A phenylalanine stands out from a β-strand of the ribonuclease P protein component of Candidatus Moranbacteria, offering both an aromatic ring to cover and a stretch of backbone to pair with. The binder in this study is a nanobody that settles around it. All structures and outcomes here are computed predictions, and real binding may differ.

Target sequence: MLPRKNRLLLLKDFEEIRRAGYFFSSGYIALKTKKNTGQASRFGFSIGIKFSSKAVERNRLKRQLREIIRKNINKIKTGQDTVIFVNKTKEKEFSSEKLETDLFSALKKARLIISIK

Starting nanobody: EVQLVESGGGLVQAGDSLRLSCTASGRTSSIFAVAWFRQAPGKEREFVSVILLNFDLTDYADSVRGRFSISADSAKNTVYLQMNSLKPEDTAVYYCAVAVGEEGRYGPDEENYDHWGQGTQVTVSS

Backbone model:
């Protein structure tokens, strides 16, 4: 499970990030990000009824994305608030591998991946 | 190659509405994002709105949020900008711009848009 310190929970925080200037996207993932005043990066998910009318499908996708982030949190820059969006598509179930590839490609475009080289 | 044609501009009174259209032709299947920018006389071109087509995600400049609405009709390869409650300050040439490909950065930065229309004039009198 993604620790609470890494979760974006408040509606006002989501709205503040949505007003940040740029979408970053790759494949099925888009995101917006904004520097925060804390140390931990926080992640939120804007996956609503337009994606799926079924709460089960929305919650499954959120769990997949949270697990990907939790497993890789050491590779992600700290001090950022990020909202994640998913492409509007017929597919409601995604492999964790595809989601991970797309999420990390979008994070890299946003310069949120800690440089190793 | 992508070509863009804006239409729907004109002269209106403050408080009126207009709908601008941006119609794309050519290799339109590669279009990922569509934005509107505007340039008032003597000013730099500024961001108005963007839509990410596959995500149906939209964003707006603060000066137009709540008054302008961007939408898409994929069957017609057309993006609309509905402009309500127009003000004299909205007077400008309005440009549509598109970004192609499946990945990138989209928002106020003009450099991330690959193709631009010729512009359509909107004039709002008091």
């Amino acid at each position: 499970m993604l620790p609470r310190k890494n979760r974006l929970l408040l509606l006002k925080d989501f709205e503040e990030i949505r007003r940040a200037g740029y979408f970053f996207s790759s494949g099925y993932i888009a995101l917006k990000t904004k520097k925060n005043t804390g140390q931990a990066s926080r992640f939120g998910f804007s996956i609503g009824i337009k994606f799926s009318s079924k709460a089960v499908e929305r919650n499954r996708l959120k769990r997949q994305l949270r697990e990907i982030i939790r497993k890789n949190i050491n590779k992600i820059k700290t001090g950022q608030d990020t909202v994640i969006f998913v492409n509007k598509t017929k597919e409601k179930e995604f492999s964790s591998e595809k989601l991970e590839t797309d999420l990390f490609s979008a994070l890299k475009k946003a310069r949120l991946i800690i440089s190793i080289k | 190659e992508v070509q863009l044609v804006e239409s729907g501009g004109g002269l209106v009174q403050a408080g009126d509405s207009l709908r601008l259209s941006c119609t794309a032709s050519g290799r339109t299947s590669s279009i990922f994002a569509v934005a509107w920018f505007r340039q008032a006389p003597g000013k730099e071109r500024e961001f108005v709105s963007v839509i990410l087509l596959n995500f149906d995600l939209t964003d707006y400049a603060d000066s137009v949020r709540g008054r302008f609405s961007i939408s898409a009709d994929s069957a017609k390869n057309t993006v609309y900008l509905q402009m309500n409650s127009l003000k004299p300050e909205d007077t400008a040439v309005y440009y549509c711009a598109v970004a192609v490909g499946e990945e990138g950065r989209y928002g106020p930065d003009e450099e991330n848009y690959d193709h631009w229309g010729q512009g359509t004039q909107v004039t709002v009198s008091s």

Residues are numbered sequentially along each chain, without an antibody numbering scheme. The phenylalanine is the target's F23. The nanobody's CDR2 loop lies against its ring and the neighbouring strands, while CDR3 runs along target residues G21 to G27. Each design makes one replacement in the template, the best nanobody so far, and is compared with it.

## F55->P

The nanobody's F55, in CDR2, rests against target residues Y28, I29, A30, F85, V86 and N87. With F55->P, the design is predicted to bind much more weakly, and it cannot be placed reliably on the target. Proline probably covers little of this broad patch, and it also constrains the loop's backbone.

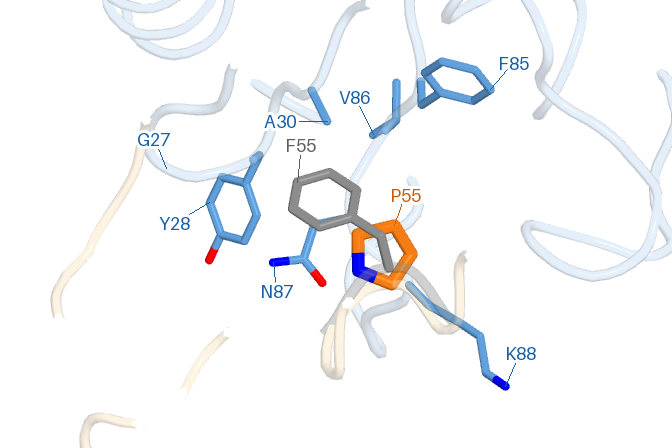
F55->P laid onto the template's pose near target Y28, A30 and F85, with the old side chain gray, the new one orange and the target blue. The close-ups each come from a single predicted structure, whose polar contacts are dashed; some don't hold up in repeat predictions, and the text doesn't count them.

## D109->L

In the nanobody's CDR3, D109 leans on the target's Y22. D109->L gives a poorer predicted binder. Leucine still touches the tyrosine, so the contacts alone do not explain the loss; a small polar group may suit this spot better than a hydrocarbon.

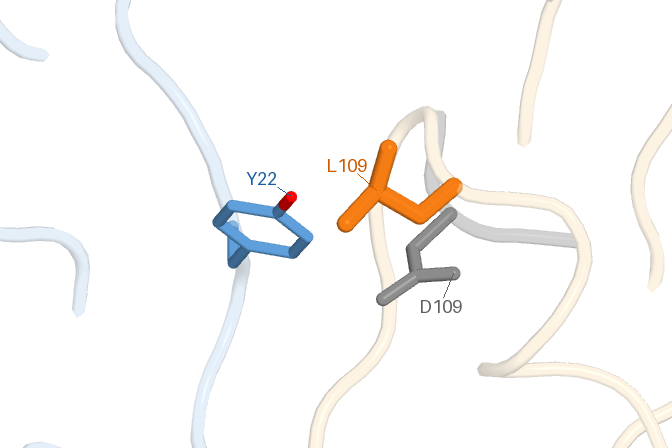
D109->L beside the target's Y22.

## D109->E

D109->E keeps the charge next to the target's Y22 and lengthens the side chain by one carbon. The modelled interaction gets weaker, although glutamate both touches Y22 and hydrogen-bonds to it. Since leucine and glutamate are both larger than aspartate, its compactness may be what counts. The template keeps D109.

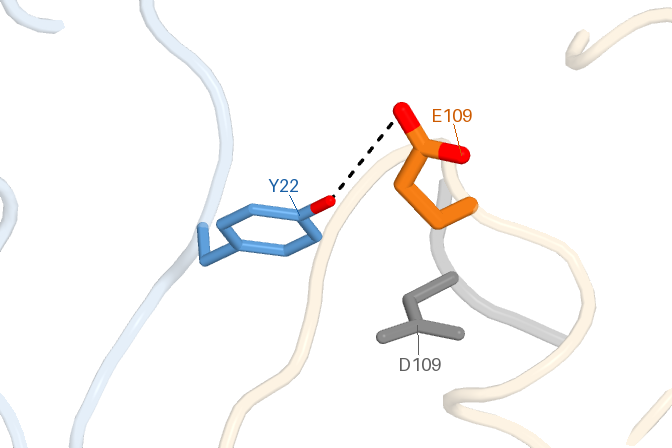
D109->E with the target's Y22.

## L57->M

L57 of CDR2 contacts two target rings, F23 and F85. After L57->M, predicted binding is far weaker and no dependable arrangement of the complex emerges. Methionine is also hydrophobic, which suggests that the shape of the side chain matters here as well as its chemistry.

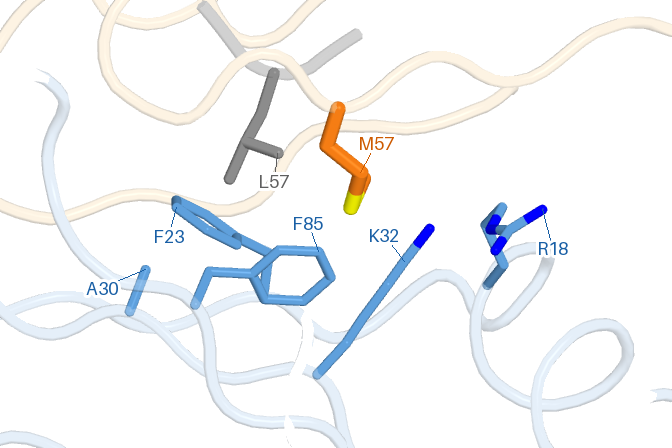
L57->M near target F23, A30 and F85.

## F55->V

F55->V puts a small, branched hydrophobe in place of the nanobody ring that spans target Y28 to A30 and F85 to N87. This design is predicted to bind more weakly. Of that patch, valine reaches only Y28.

The loop's backbone bonds also shift: V55 takes over from N54 in pairing with the target's K88, and the nanobody's D56 gains a backbone hydrogen bond to target N87. Nearby, the nanobody's D59 loses its contact with target F23. The new bonds apparently cannot make up for the surface left uncovered.

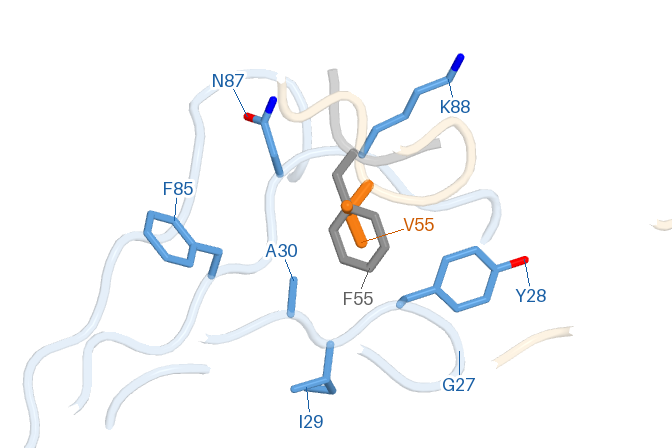
V55 from F55->V, with target Y28, A30, F85 and K88.

## F55->D

With F55->D, a short acid replaces the nanobody's aromatic contact with target Y28, A30, F85 and their neighbours. The result is a much poorer predicted binder, with no trustworthy placement. Burying a carboxylate on a largely nonpolar patch would be costly, and all three replacements at this position point to a need for a large hydrophobic side chain. F55 stays.

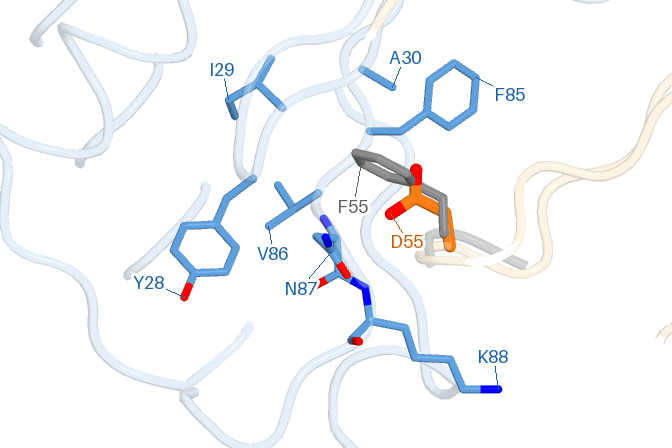
F55->D overlaid on the template's pose, near target Y28, A30, F85 and N87.

## R105->V

The nanobody's R105, in CDR3, lies against the target's Y22 and F24. R105->V makes the modelled interaction stronger, and this design becomes the template. Valine touches the same two rings. It plausibly supplies the nonpolar contact with less flexibility and without adding positive charge near a basic protein, and its β-branching favors an extended backbone.

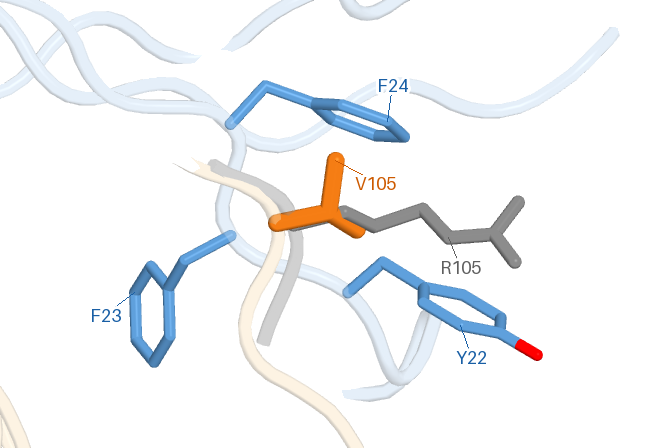
R105->V alongside target Y22, F23 and F24.

## L57->I

L57->I moves the branch point of the nanobody side chain that meets target F23 and F85. The design is predicted to bind far more weakly, and its position on the target is uncertain. Isoleucine and leucine are the same size, so the likely cause is geometry, either against the rings or within the loop.

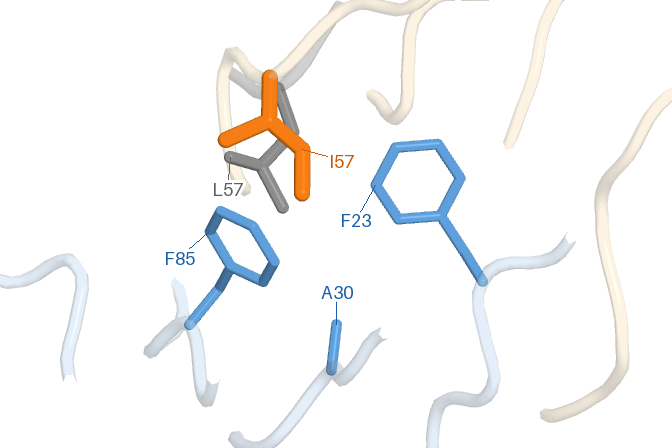
L57->I next to target F23, A30 and F85.

## E102->T

E102 of CDR3 only grazes the target's S26 and G27. E102->T yields a better predicted binder and is carried forward with V105. The backbone of T102 now hydrogen-bonds to that of target G27. Threonine is common in β-strands and may help the loop extend its pairing with the target, an indirect way for a side chain to contribute.

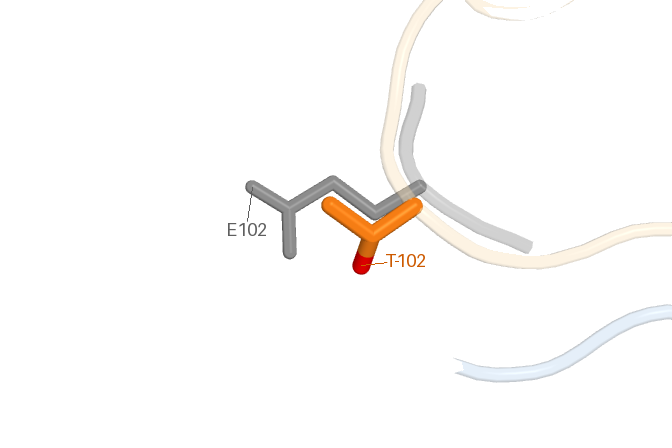
E102->T, with no target residue close enough to be drawn.

## G104->Q

The nanobody's G104 forms a backbone-to-backbone hydrogen bond with the target's S25. With G104->Q, the modelled interaction gets much weaker and the complex has no reliable geometry. Glycine allows close approach and unusual backbone angles, and a side chain may interfere with either.

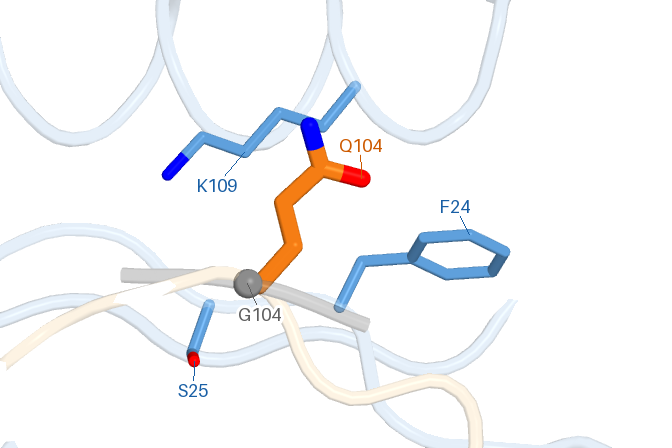
G104->Q near target F24, S25 and K109.

## G104->D

G104->D adds a shorter, acidic side chain where the nanobody's backbone pairs with target S25. Predicted binding is much weaker here too, again without a convincing placement. Any attraction to the target's nearby K109 seems unable to offset the loss of glycine, which the template retains.

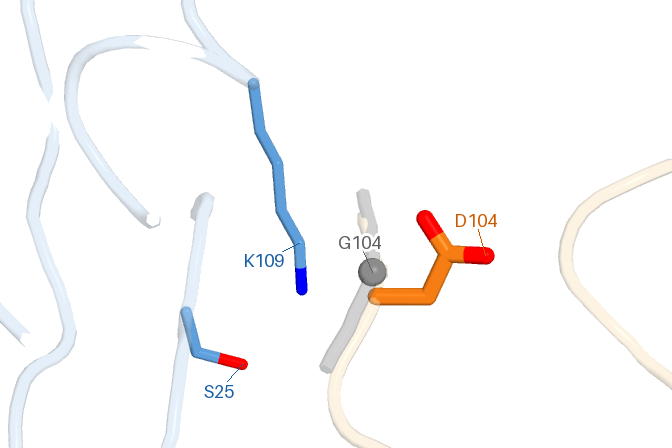
G104->D with target S25 and K109.

## P108->Y

Further along CDR3, P108 sits against the target's G21 and Y22. P108->Y produces a far poorer predicted binder, whose orientation remains unresolved. Proline may hold the loop in shape, or tyrosine may simply be too bulky; one replacement cannot separate these explanations.

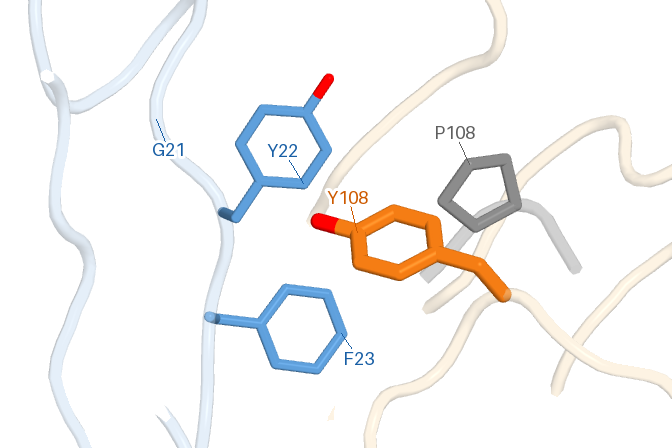
P108->Y beside target G21, Y22 and F23.

## L52->P

L52 is one of the CDR2 side chains surrounding the target's F23. The L52->P design is predicted to bind much more weakly, and no credible complex is found. Proline has a shorter reach and no backbone NH, so it could both uncover the ring and disturb the start of the loop.

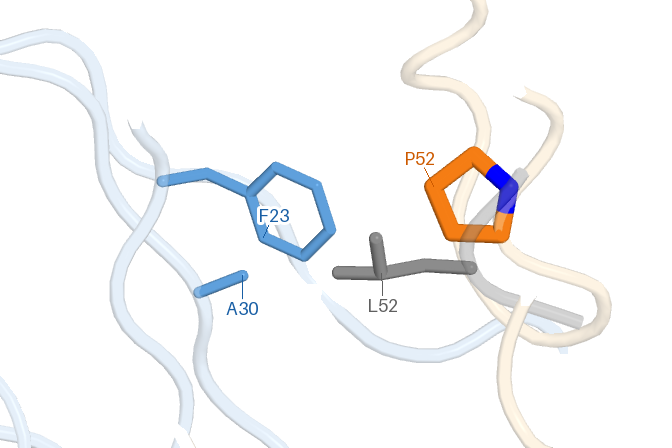
L52->P near target F23 and A30.

## L57->P

L57->P places a small, rigid ring where the nanobody's leucine meets target F23 and F85. The modelled interaction weakens, though less than it does with methionine or isoleucine. Proline keeps both aromatic contacts. Elsewhere, the nanobody's D56 gains close contact with target K50, and its Y106 loses contact with target S25.

The contacts do not show why proline is better tolerated than the closer relatives of leucine. Leucine appears to fit best of the four, and it stays.

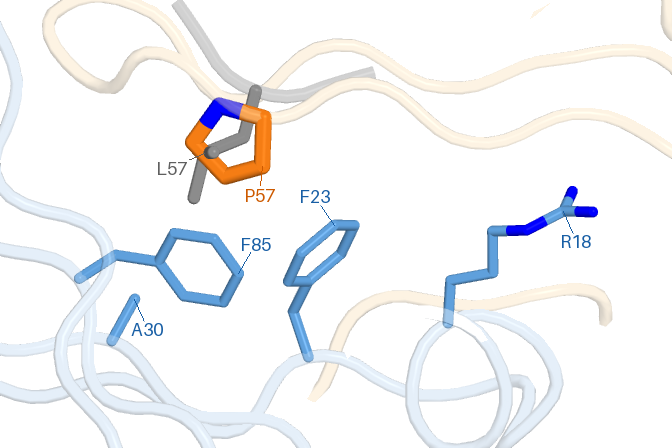
L57->P with target F23, A30 and F85.

## E103->G

In the current template, E103 of CDR3 touches the target's S26 and K109, making a hydrogen bond with the first and a salt bridge with the second. E103->G is predicted to bind more tightly and becomes the template. Glycine only brushes target S25, S26 and K109.

The gain comes despite the loss of polar contacts, so these do not explain it. Exposed salt bridges often contribute little, and glycine may let the backbone settle more comfortably between the paired residues T102 and G104.

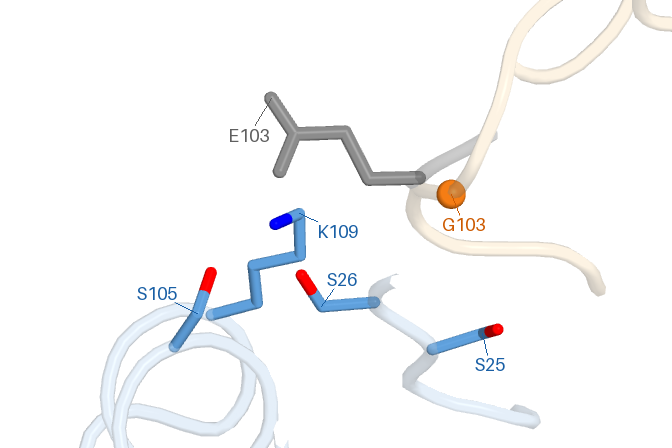
E103->G near target S25, S26 and K109.

## G104->Q beside G103

G104->Q is now made in the template carrying G103, where G104 still bonds to the backbone of target S25. The design is a much poorer predicted binder. This time the complex can be read: glutamine contacts target F24, and the bond to S25 is gone.

The nanobody also loses the T102 bond to target G27, the F32 contact with S25 and the V105 contact with Y22, although its Y106 now reaches Y22. A side chain at position 104 seems to push the loop out of its pairing, even with a glycine next door.

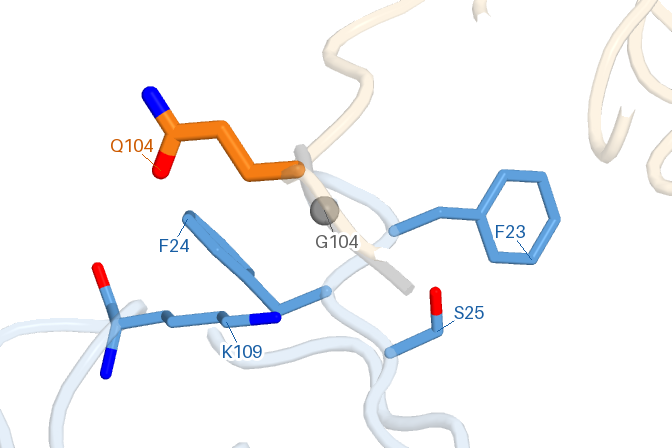
G104->Q in the G103 template, with target F23, F24, S25 and K109.

## The resulting nanobody

The best design carries E102->T + E103->G + R105->V, all in CDR3. It is predicted to bind much more tightly than the starting nanobody, and its modelled interface is a confident one.

Final sequence: EVQLVESGGGLVQAGDSLRLSCTASGRTSSIFAVAWFRQAPGKEREFVSVILLNFDLTDYADSVRGRFSISADSAKNTVYLQMNSLKPEDTAVYYCAVAVGTGGVYGPDEENYDHWGQGTQVTVSS

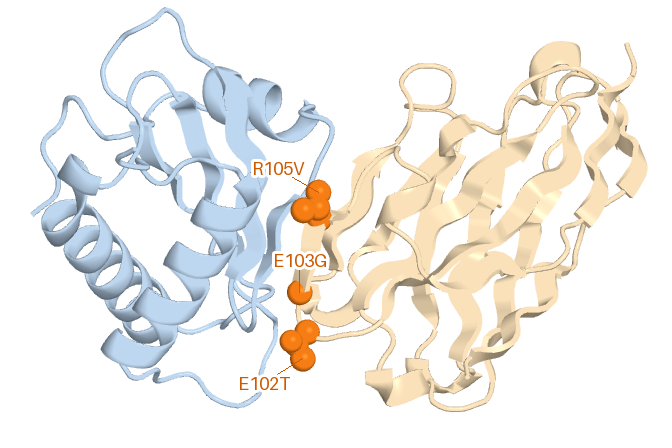
The whole final complex, with the target pale blue, the nanobody pale orange and the side chains that differ from the start as orange spheres.

## What the target asks of a binder

The predictions favor close hydrophobic cover from CDR2. The nanobody needs a large side chain such as F55 over target Y28, A30 and F85, and does best with leucine at 57, against F23 and F85, and at 52, against F23. Smaller or charged residues at 55, proline at 52 and even similar hydrophobes at 57 all weaken predicted binding. The salt bridges from the nanobody's D56 and D59 to target K50 and K32 persist, but their value is untested.

In CDR3, the predictions favor backbone pairing: T102 with target G27, G104 with S25, and Y106 with F23. This stretch does best with threonine at 102, glycines at 103 and 104, and a compact hydrophobe at 105 against the target's Y22 and F24, followed by proline at 108 and a short acid at 109 beside Y22. A binder should avoid long charged side chains at 102, 103 and 105, added bulk at 108 and 109 and, above all in this loop, a side chain at 104.